The binder covers a patch of the target built mostly from small side chains. A helix stretch rich in alanine, with one tryptophan in it, lies beside a short strand and several loops. The helix offers shallow, greasy ground and reachable backbone, while the loops bring acidic and basic groups to the rim. The target is the beta-lactamase hydrolase-like protein phosphatase-like domain-containing protein from Alphaproteobacteria, possibly one domain of it. The binder is an antibody Fv with a heavy and a light chain. Every structure and every binding outcome here is computed; nothing was measured.

Target sequence: MIHFLTTLLASLGLTMSQADTPATVVQHERVILAEQPGLADLDAWAAAGIQAVVNSRTPQETAGLDFDMRAEVESRGMRYVELPIGGAYGANPEHTLVLTQLLEELDGDIAMHCRSGTRSAHLYSAHLMSQDPSIDNPFDVIGWTGGRDNGMVRALTPDNE

Starting design, heavy and light chains: VH: QVQLQQSGPELVKPGASVKISCKASGYTFTDYLMSWVKQRPGEGPEWIGRINPANGLASSTGKFKDKATLTADKSSNTAYIHLSSLTSEDSAVYFCAREENRIGLAYWGQGTTLTVSS VL: DIQMTQSPASLSASVGEAVTITCRLSENNRYRLAWYQQKQGKSPQLLVYRASKLAEGVPSRFSGSGSGTQFSLKINSLQPEDFGTYYCQHSNIFTITFGGGTKLEIK

Residues are numbered sequentially along each chain as shown. In the starting design, heavy L33 rests on the target's A48 and G49, heavy L57 covers D43 and A47, and the side chains of heavy N52 and N55 hydrogen-bond to the backbone of A46. On the light side, F94 fills a hollow lined by D20, T21, I32, W45 and A48, R32 forms a salt bridge with D109, and the backbone of I93 hydrogen-bonds to Q27. This design is the first incumbent.

### Heavy R102G

The first substitution is in CDR-H3. Heavy R102 packs against the target's R30, although both carry positive charge. Given R102G, the variant is expected to fall short of the incumbent in binding the target, by a plain margin, so the incumbent stays. G102 has no steady contact with the target, and the pose shifts. The likely reason is lost bulk: in this setting, the arginine's packing seems worth more than relief from the like charge.

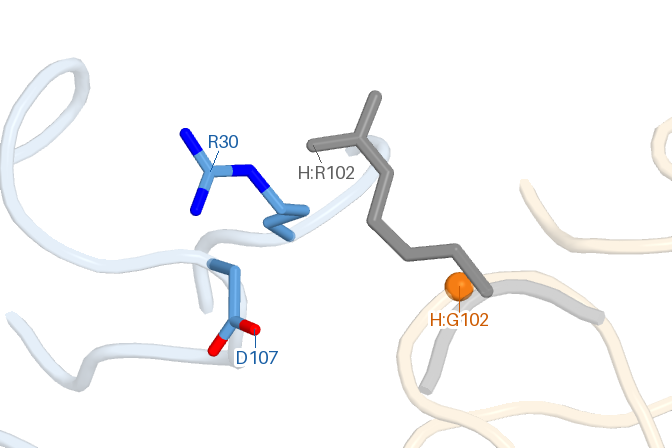
Heavy R102G, with the old side chain in gray, the new residue in orange and target residues R30 and D107 in blue. Here and below, any dashes link polar atoms that lie close in one sampled model; some don't hold up in repeat predictions, and the text doesn't count them.

### Light Y31H

Light Y31, in CDR-L1, makes only slight contact with the target's Q27 and E29. In summary, Y31H is predicted to be a neutral change, and the incumbent is kept. H31 finds no steady partner, and the neighboring light R30 loses its backbone hydrogen bond with the target's E29. Since the tyrosine contributed little here, replacing it probably costs little.

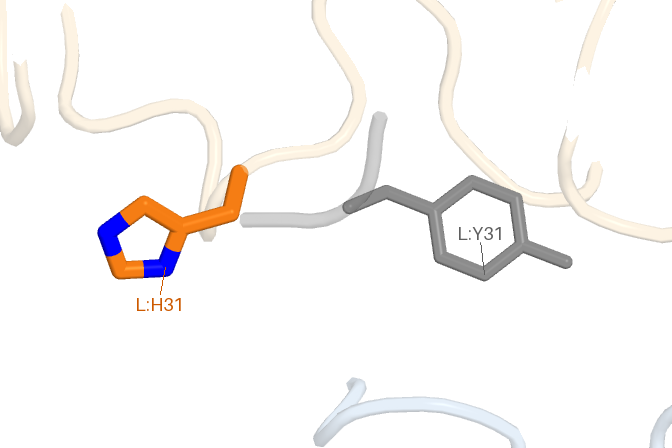
Light Y31H, with the old binder laid onto the new pose and no target residue close enough to be drawn.

### Light Y31I

The same tyrosine, with the same faint contacts to Q27 and E29, now becomes isoleucine. The predicted change in binding for Y31I is none, and the incumbent remains. I31 packs on the target's E29 as the pose shifts. Heavy R102 gains a hydrogen bond to the backbone of D107, while light R30 again loses its bond with E29. These gains and losses may simply offset each other.

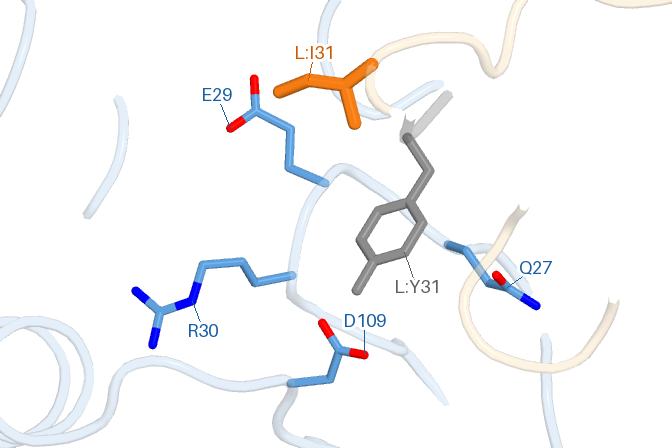
Light Y31I beside target residues Q27, E29, R30 and D109.

### Heavy N55E + S59Y

Two CDR-H2 substitutions arrive together. Heavy N55 hydrogen-bonds to the backbone of the target's A46, and heavy S59 only grazes A47. Computed against the incumbent, N55E + S59Y comes out strongly negative for binding and is not carried forward. E55 packs on the target's R76 but no longer bonds to A46, and Y59 has no steady contact. Light F94 gains packing on T24. The lost hydrogen bond is a plausible cause, though the pair leaves the blame unassigned.

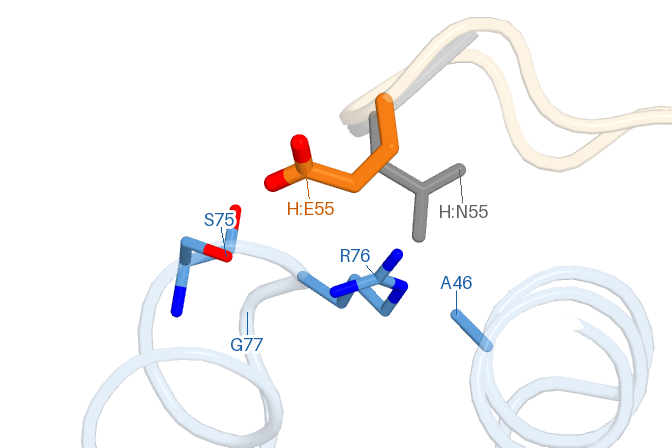
Heavy N55E near target residues A46, S75, R76 and G77.

### Heavy L57Y

Heavy L57, also in CDR-H2, packs on the target's D43 and A47. Here L57Y is examined alone, and binding to the target is predicted to be enhanced by it, by a plain margin. The variant becomes the incumbent, and Y57 is carried forward. The tyrosine keeps both old contacts and adds A46 and R76, while heavy N55 now also packs on A46. A larger aromatic side chain with a polar end probably suits this mixed patch of alanines and charged residues better than leucine does.

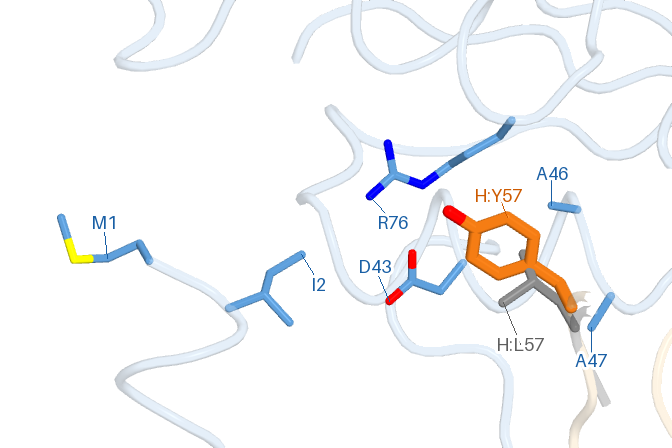
Heavy L57Y, with target residues M1, I2, D43, A46, A47 and R76 drawn.

### Heavy Y57G + light Y31H

In the incumbent, heavy Y57 covers the target's D43, A46, A47 and R76, and light Y31 packs on Q27. One substitution removes the first side chain and the other changes the second. Y57G + Y31H seems to hurt binding badly, according to the prediction, and the incumbent stands. G57 scarcely meets A47, and H31 only brushes E29. The pose shifts: heavy N101 gains a hydrogen bond to D107, and light N92 and F94 pack on Q27. Losing the large tyrosine surface at 57 is the likelier cause, since Y31H alone was neutral in the starting design, but the pair does not prove it.

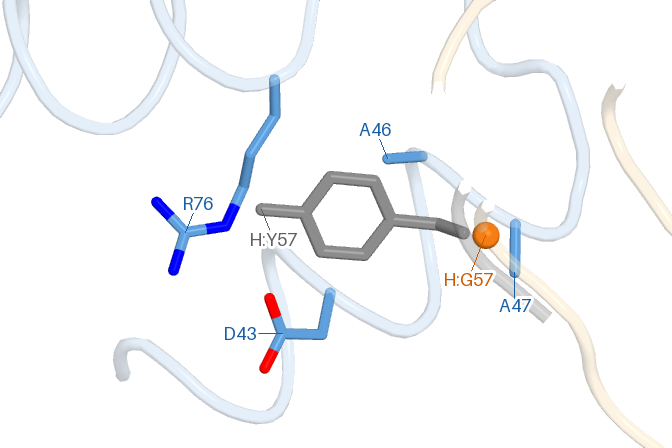
Heavy Y57G and target residues D43, A46, A47 and R76.

### Light T95N

Light T95 sits in CDR-L3 without a steady contact to the target. Given T95N, the variant is expected to equal the incumbent in binding the target, and the incumbent is retained. N95 makes no steady contact either. Exchanging one small polar residue for another away from the working contacts would be expected to matter little.

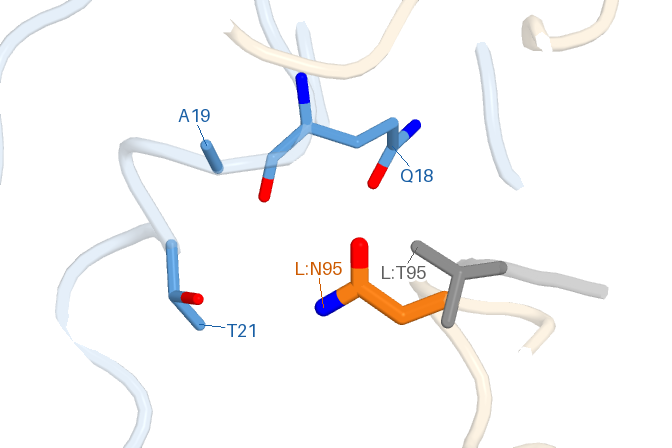
Light T95N, with the nearby target residues Q18, A19 and T21.

### Heavy L33M + light F94Y

Heavy L33 packs on the target's A48 and G49, and light F94 on I32, W45 and A48. Both are exchanged for side chains of roughly similar size. In summary, L33M + F94Y is predicted to be a severe setback, and neither substitution is kept. M33 holds the same two contacts. Y94 gains hydrogen bonds to T24 and W45 and packs on T24, I32 and W45, but leaves A48. An added hydroxyl may sit poorly in a largely apolar hollow, though the two substitutions are not separated.

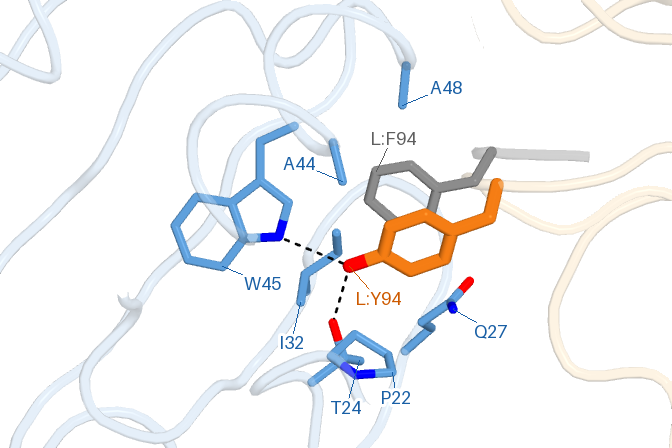
Light F94Y among target residues P22, T24, Q27, I32, A44, W45 and A48.

### Heavy N55D + light F94L

In the incumbent, the side chain of heavy N55 hydrogen-bonds to the backbone of both A46 and R76 and packs on A46. Light F94 packs on I32, W45 and A48. The predicted change in binding for N55D + F94L is a large decrease, leaving the incumbent in place. D55 barely reaches A46 and R76, and L94 keeps I32 and W45 but not A48. New contacts appear: heavy S59 on A44, a salt bridge from heavy R102 to D109, and light N92 on Q27. They evidently do not compensate, perhaps because an amide and an aromatic ring are lost together.

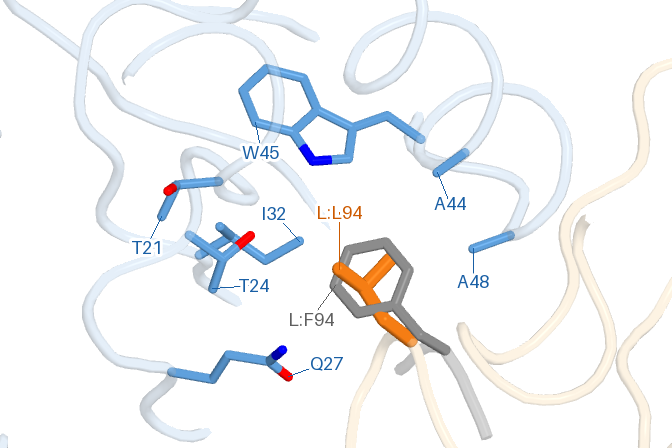
Light F94L, with target residues T21, T24, Q27, I32, A44, W45 and A48.

### Heavy N55D + light N92L

Heavy N55D returns with a different partner. N55 still holds the backbone of A46 and R76, while light N92, in CDR-L3, touches Q27 only lightly. Computed against the incumbent, N55D + N92L is strongly negative for binding, and the incumbent is unchanged. The model settles on no trustworthy placement for this variant, so its new contacts cannot be read. Replacing a neutral amide with a negative charge at 55 may contribute, but N92L could as well.

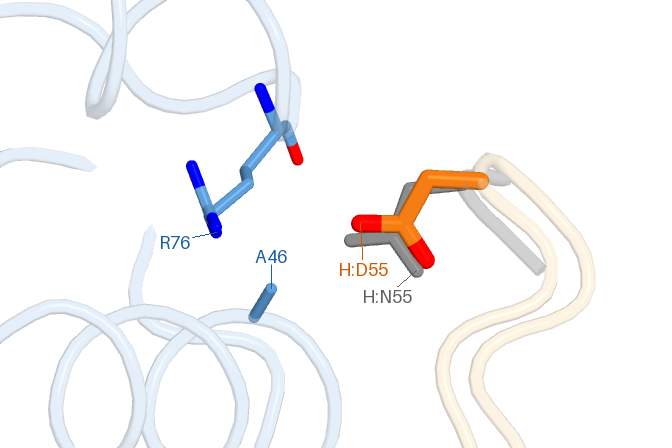
Heavy N55D, laid onto the earlier design's pose, with target residues A46 and R76.

### Heavy Y57W + light R30L

Heavy Y57 spans the target's D43, A46, A47 and R76, and light R30, in CDR-L1, lies loosely near I142 and G143. Here Y57W + R30L is examined, and binding to the target is predicted to be greatly diminished by it. The incumbent remains. W57 keeps all four of the tyrosine's contacts, and L30 has no steady contact. The contacts therefore do not explain the size of the drop, nor show which substitution causes it.

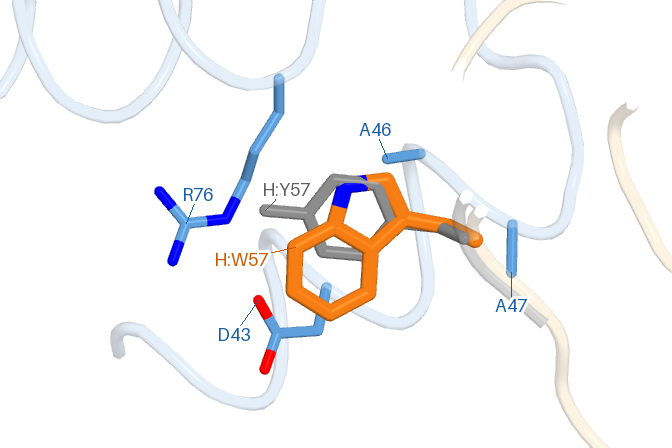
Heavy Y57W over target residues D43, A46, A47 and R76.

### Heavy R102G + light R30E

Heavy R102 packs on the target's R30 despite the like charge, and light R30 only skirts I142 and G143. One arginine becomes glycine and the other glutamate. R102G + R30E seems to help binding, by a plain predicted margin. The variant becomes the incumbent, with both substitutions carried forward. Neither new residue makes a steady contact, but the pose shifts. Heavy N101 hydrogen-bonds to D107 and packs on G108, and the side chain of light R32 bonds to the backbone of E29. Less positive charge near the target's R30 may help; how the credit divides is unknown. R102G alone looked worse in the starting design, so its effect depends on its surroundings.

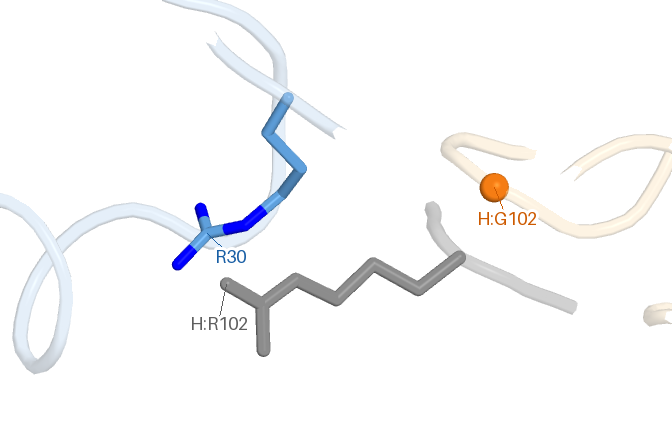
Heavy R102G and the target's R30.

### Light Y31D + F94I

In the new incumbent, light Y31 packs on the target's E29 and R30, and light F94 reaches A19, D20, T21, Q27, I32, W45 and A48. Given Y31D + F94I, the variant is expected to fall plainly short of the incumbent in binding the target, and the incumbent stays. D31 has no steady contact, and I94 retains only I32. As the pose shifts, heavy R50 packs on A47 and A48 and heavy S59 on A44, but heavy L33 leaves G49, and N55 loses its packing on A46 and its bond to the backbone of R76. The smaller, non-aromatic side chain at 94 probably fills the hollow poorly, though D31 may share the cost.

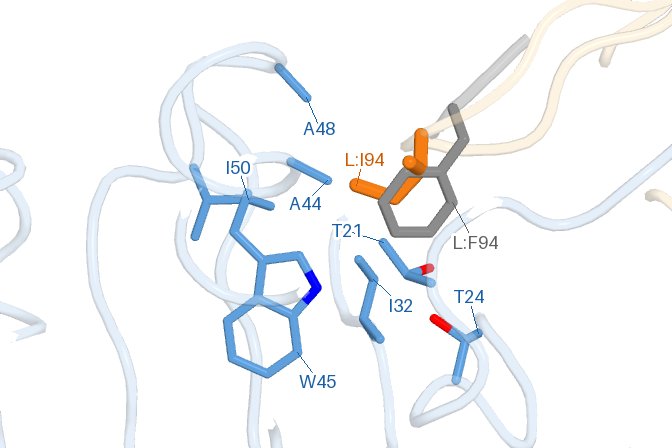
Light F94I, with target residues T21, T24, I32, A44, W45, A48 and I50.

### Heavy L33F + light Y31D

Heavy L33 rests on the target's A48 and G49, and light Y31 on E29 and R30. In summary, L33F + Y31D is predicted to be a severe setback, and the incumbent is kept. The modelled complex is too uncertain for either new residue's contacts to be read. A bulkier ring at 33 may crowd the close approach to A48 and G49, but that remains a guess while Y31D is also present.

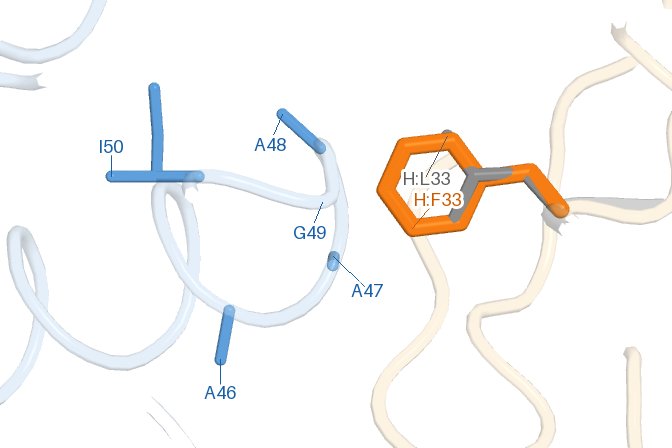
Heavy L33F, laid onto the earlier design's pose, near target residues A46, A47, A48, G49 and I50.

### Heavy Y57P

Heavy Y57, with its contacts to D43, A46, A47 and R76, is now replaced alone. The predicted change in binding for Y57P is a large decrease, and the incumbent holds. P57 packs only on A46 and A47. Heavy N52 loses its packing on A47, and N55 loses both its hydrogen bond to the backbone of A46 and its packing there. Heavy N101 gains packing on D107. Proline is smaller and stiffens the backbone, which may disturb the neighboring CDR-H2 contacts as well.

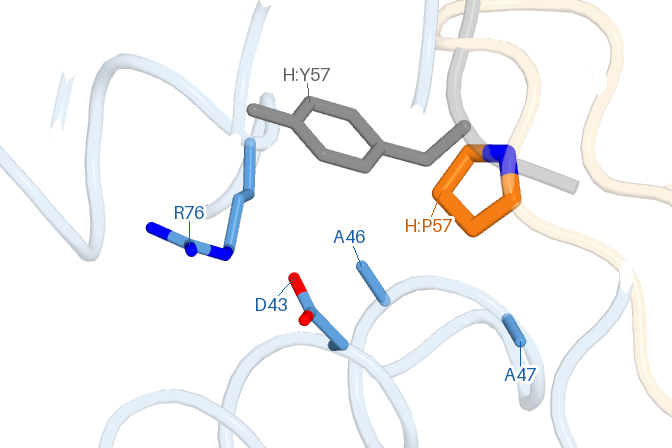
Heavy Y57P beside target residues D43, A46, A47 and R76.

### Heavy Y57L

The last substitution puts leucine back at heavy 57, in place of the tyrosine that touches D43, A46, A47 and R76. Computed against the incumbent, Y57L is plainly negative for binding, and Y57 stays. L57 packs on A47 alone, and heavy N55 loses its packing on A46, while N101 gains packing on D107. Leucine lacks both the aromatic ring and the polar end, the likely reason it covers less of this patch.

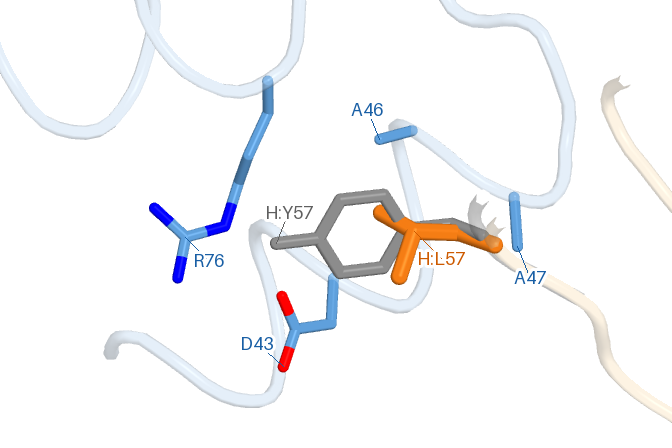
Heavy Y57L, with target residues D43, A46, A47 and R76.

### The final design

The best design overall is the incumbent carrying heavy L57Y, heavy R102G and light R30E. It is predicted to bind far better than the starting design, and its modelled interface is confident.

Final design, heavy and light chains: VH: QVQLQQSGPELVKPGASVKISCKASGYTFTDYLMSWVKQRPGEGPEWIGRINPANGYASSTGKFKDKATLTADKSSNTAYIHLSSLTSEDSAVYFCAREENGIGLAYWGQGTTLTVSS VL: DIQMTQSPASLSASVGEAVTITCRLSENNEYRLAWYQQKQGKSPQLLVYRASKLAEGVPSRFSGSGSGTQFSLKINSLQPEDFGTYYCQHSNIFTITFGGGTKLEIK

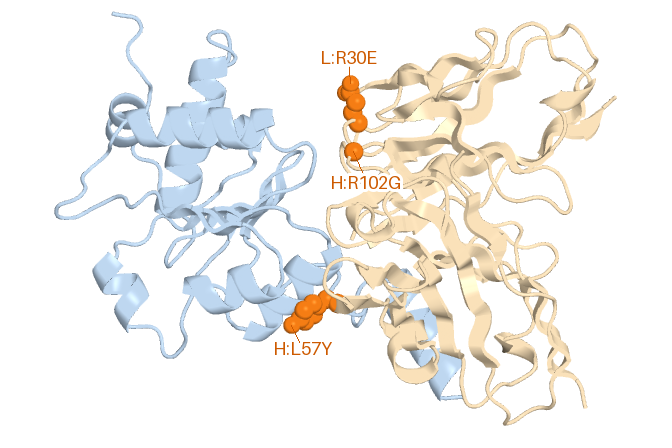
The whole final complex, with the target in pale blue, the binder in pale orange and the side chains that differ from the start as orange spheres.

### What this target wants from a binder

The predictions favor a large aromatic side chain with a polar end at heavy 57, lying across the target's D43, A46, A47 and R76. This is the best-supported lesson: tyrosine beats leucine in two backgrounds, and proline alone is much worse. Glycine and tryptophan also fail, but each comes with a second substitution.

Heavy 55 favors asparagine, whose side chain bonds to the backbone of A46 and R76. Acidic replacements fail each time, always in company. Heavy N52 makes a similar bond to A46 and was never varied. Heavy 33 appears to favor leucine against A48 and G49, but methionine and phenylalanine were tried only in pairs.

On the light chain, position 94 favors phenylalanine in the hollow around I32, W45 and A48. Tyrosine, leucine and isoleucine all accompany losses, again never alone. R32, facing D109 and the backbone of E29, and I93, on Q27, hold the rim and are best left in place until tested.

Light 31 is more forgiving: histidine and isoleucine were neutral alone in the starting design, while aspartate appears only in failing pairs. Light T95N is neutral too. Near the target's R30, the predictions favor removing positive charge from heavy 102 and light 30 together, not from heavy 102 alone. What to avoid, then, is shrinking or stiffening heavy 57, placing acid at heavy 55, and giving up the aromatic ring at light 94.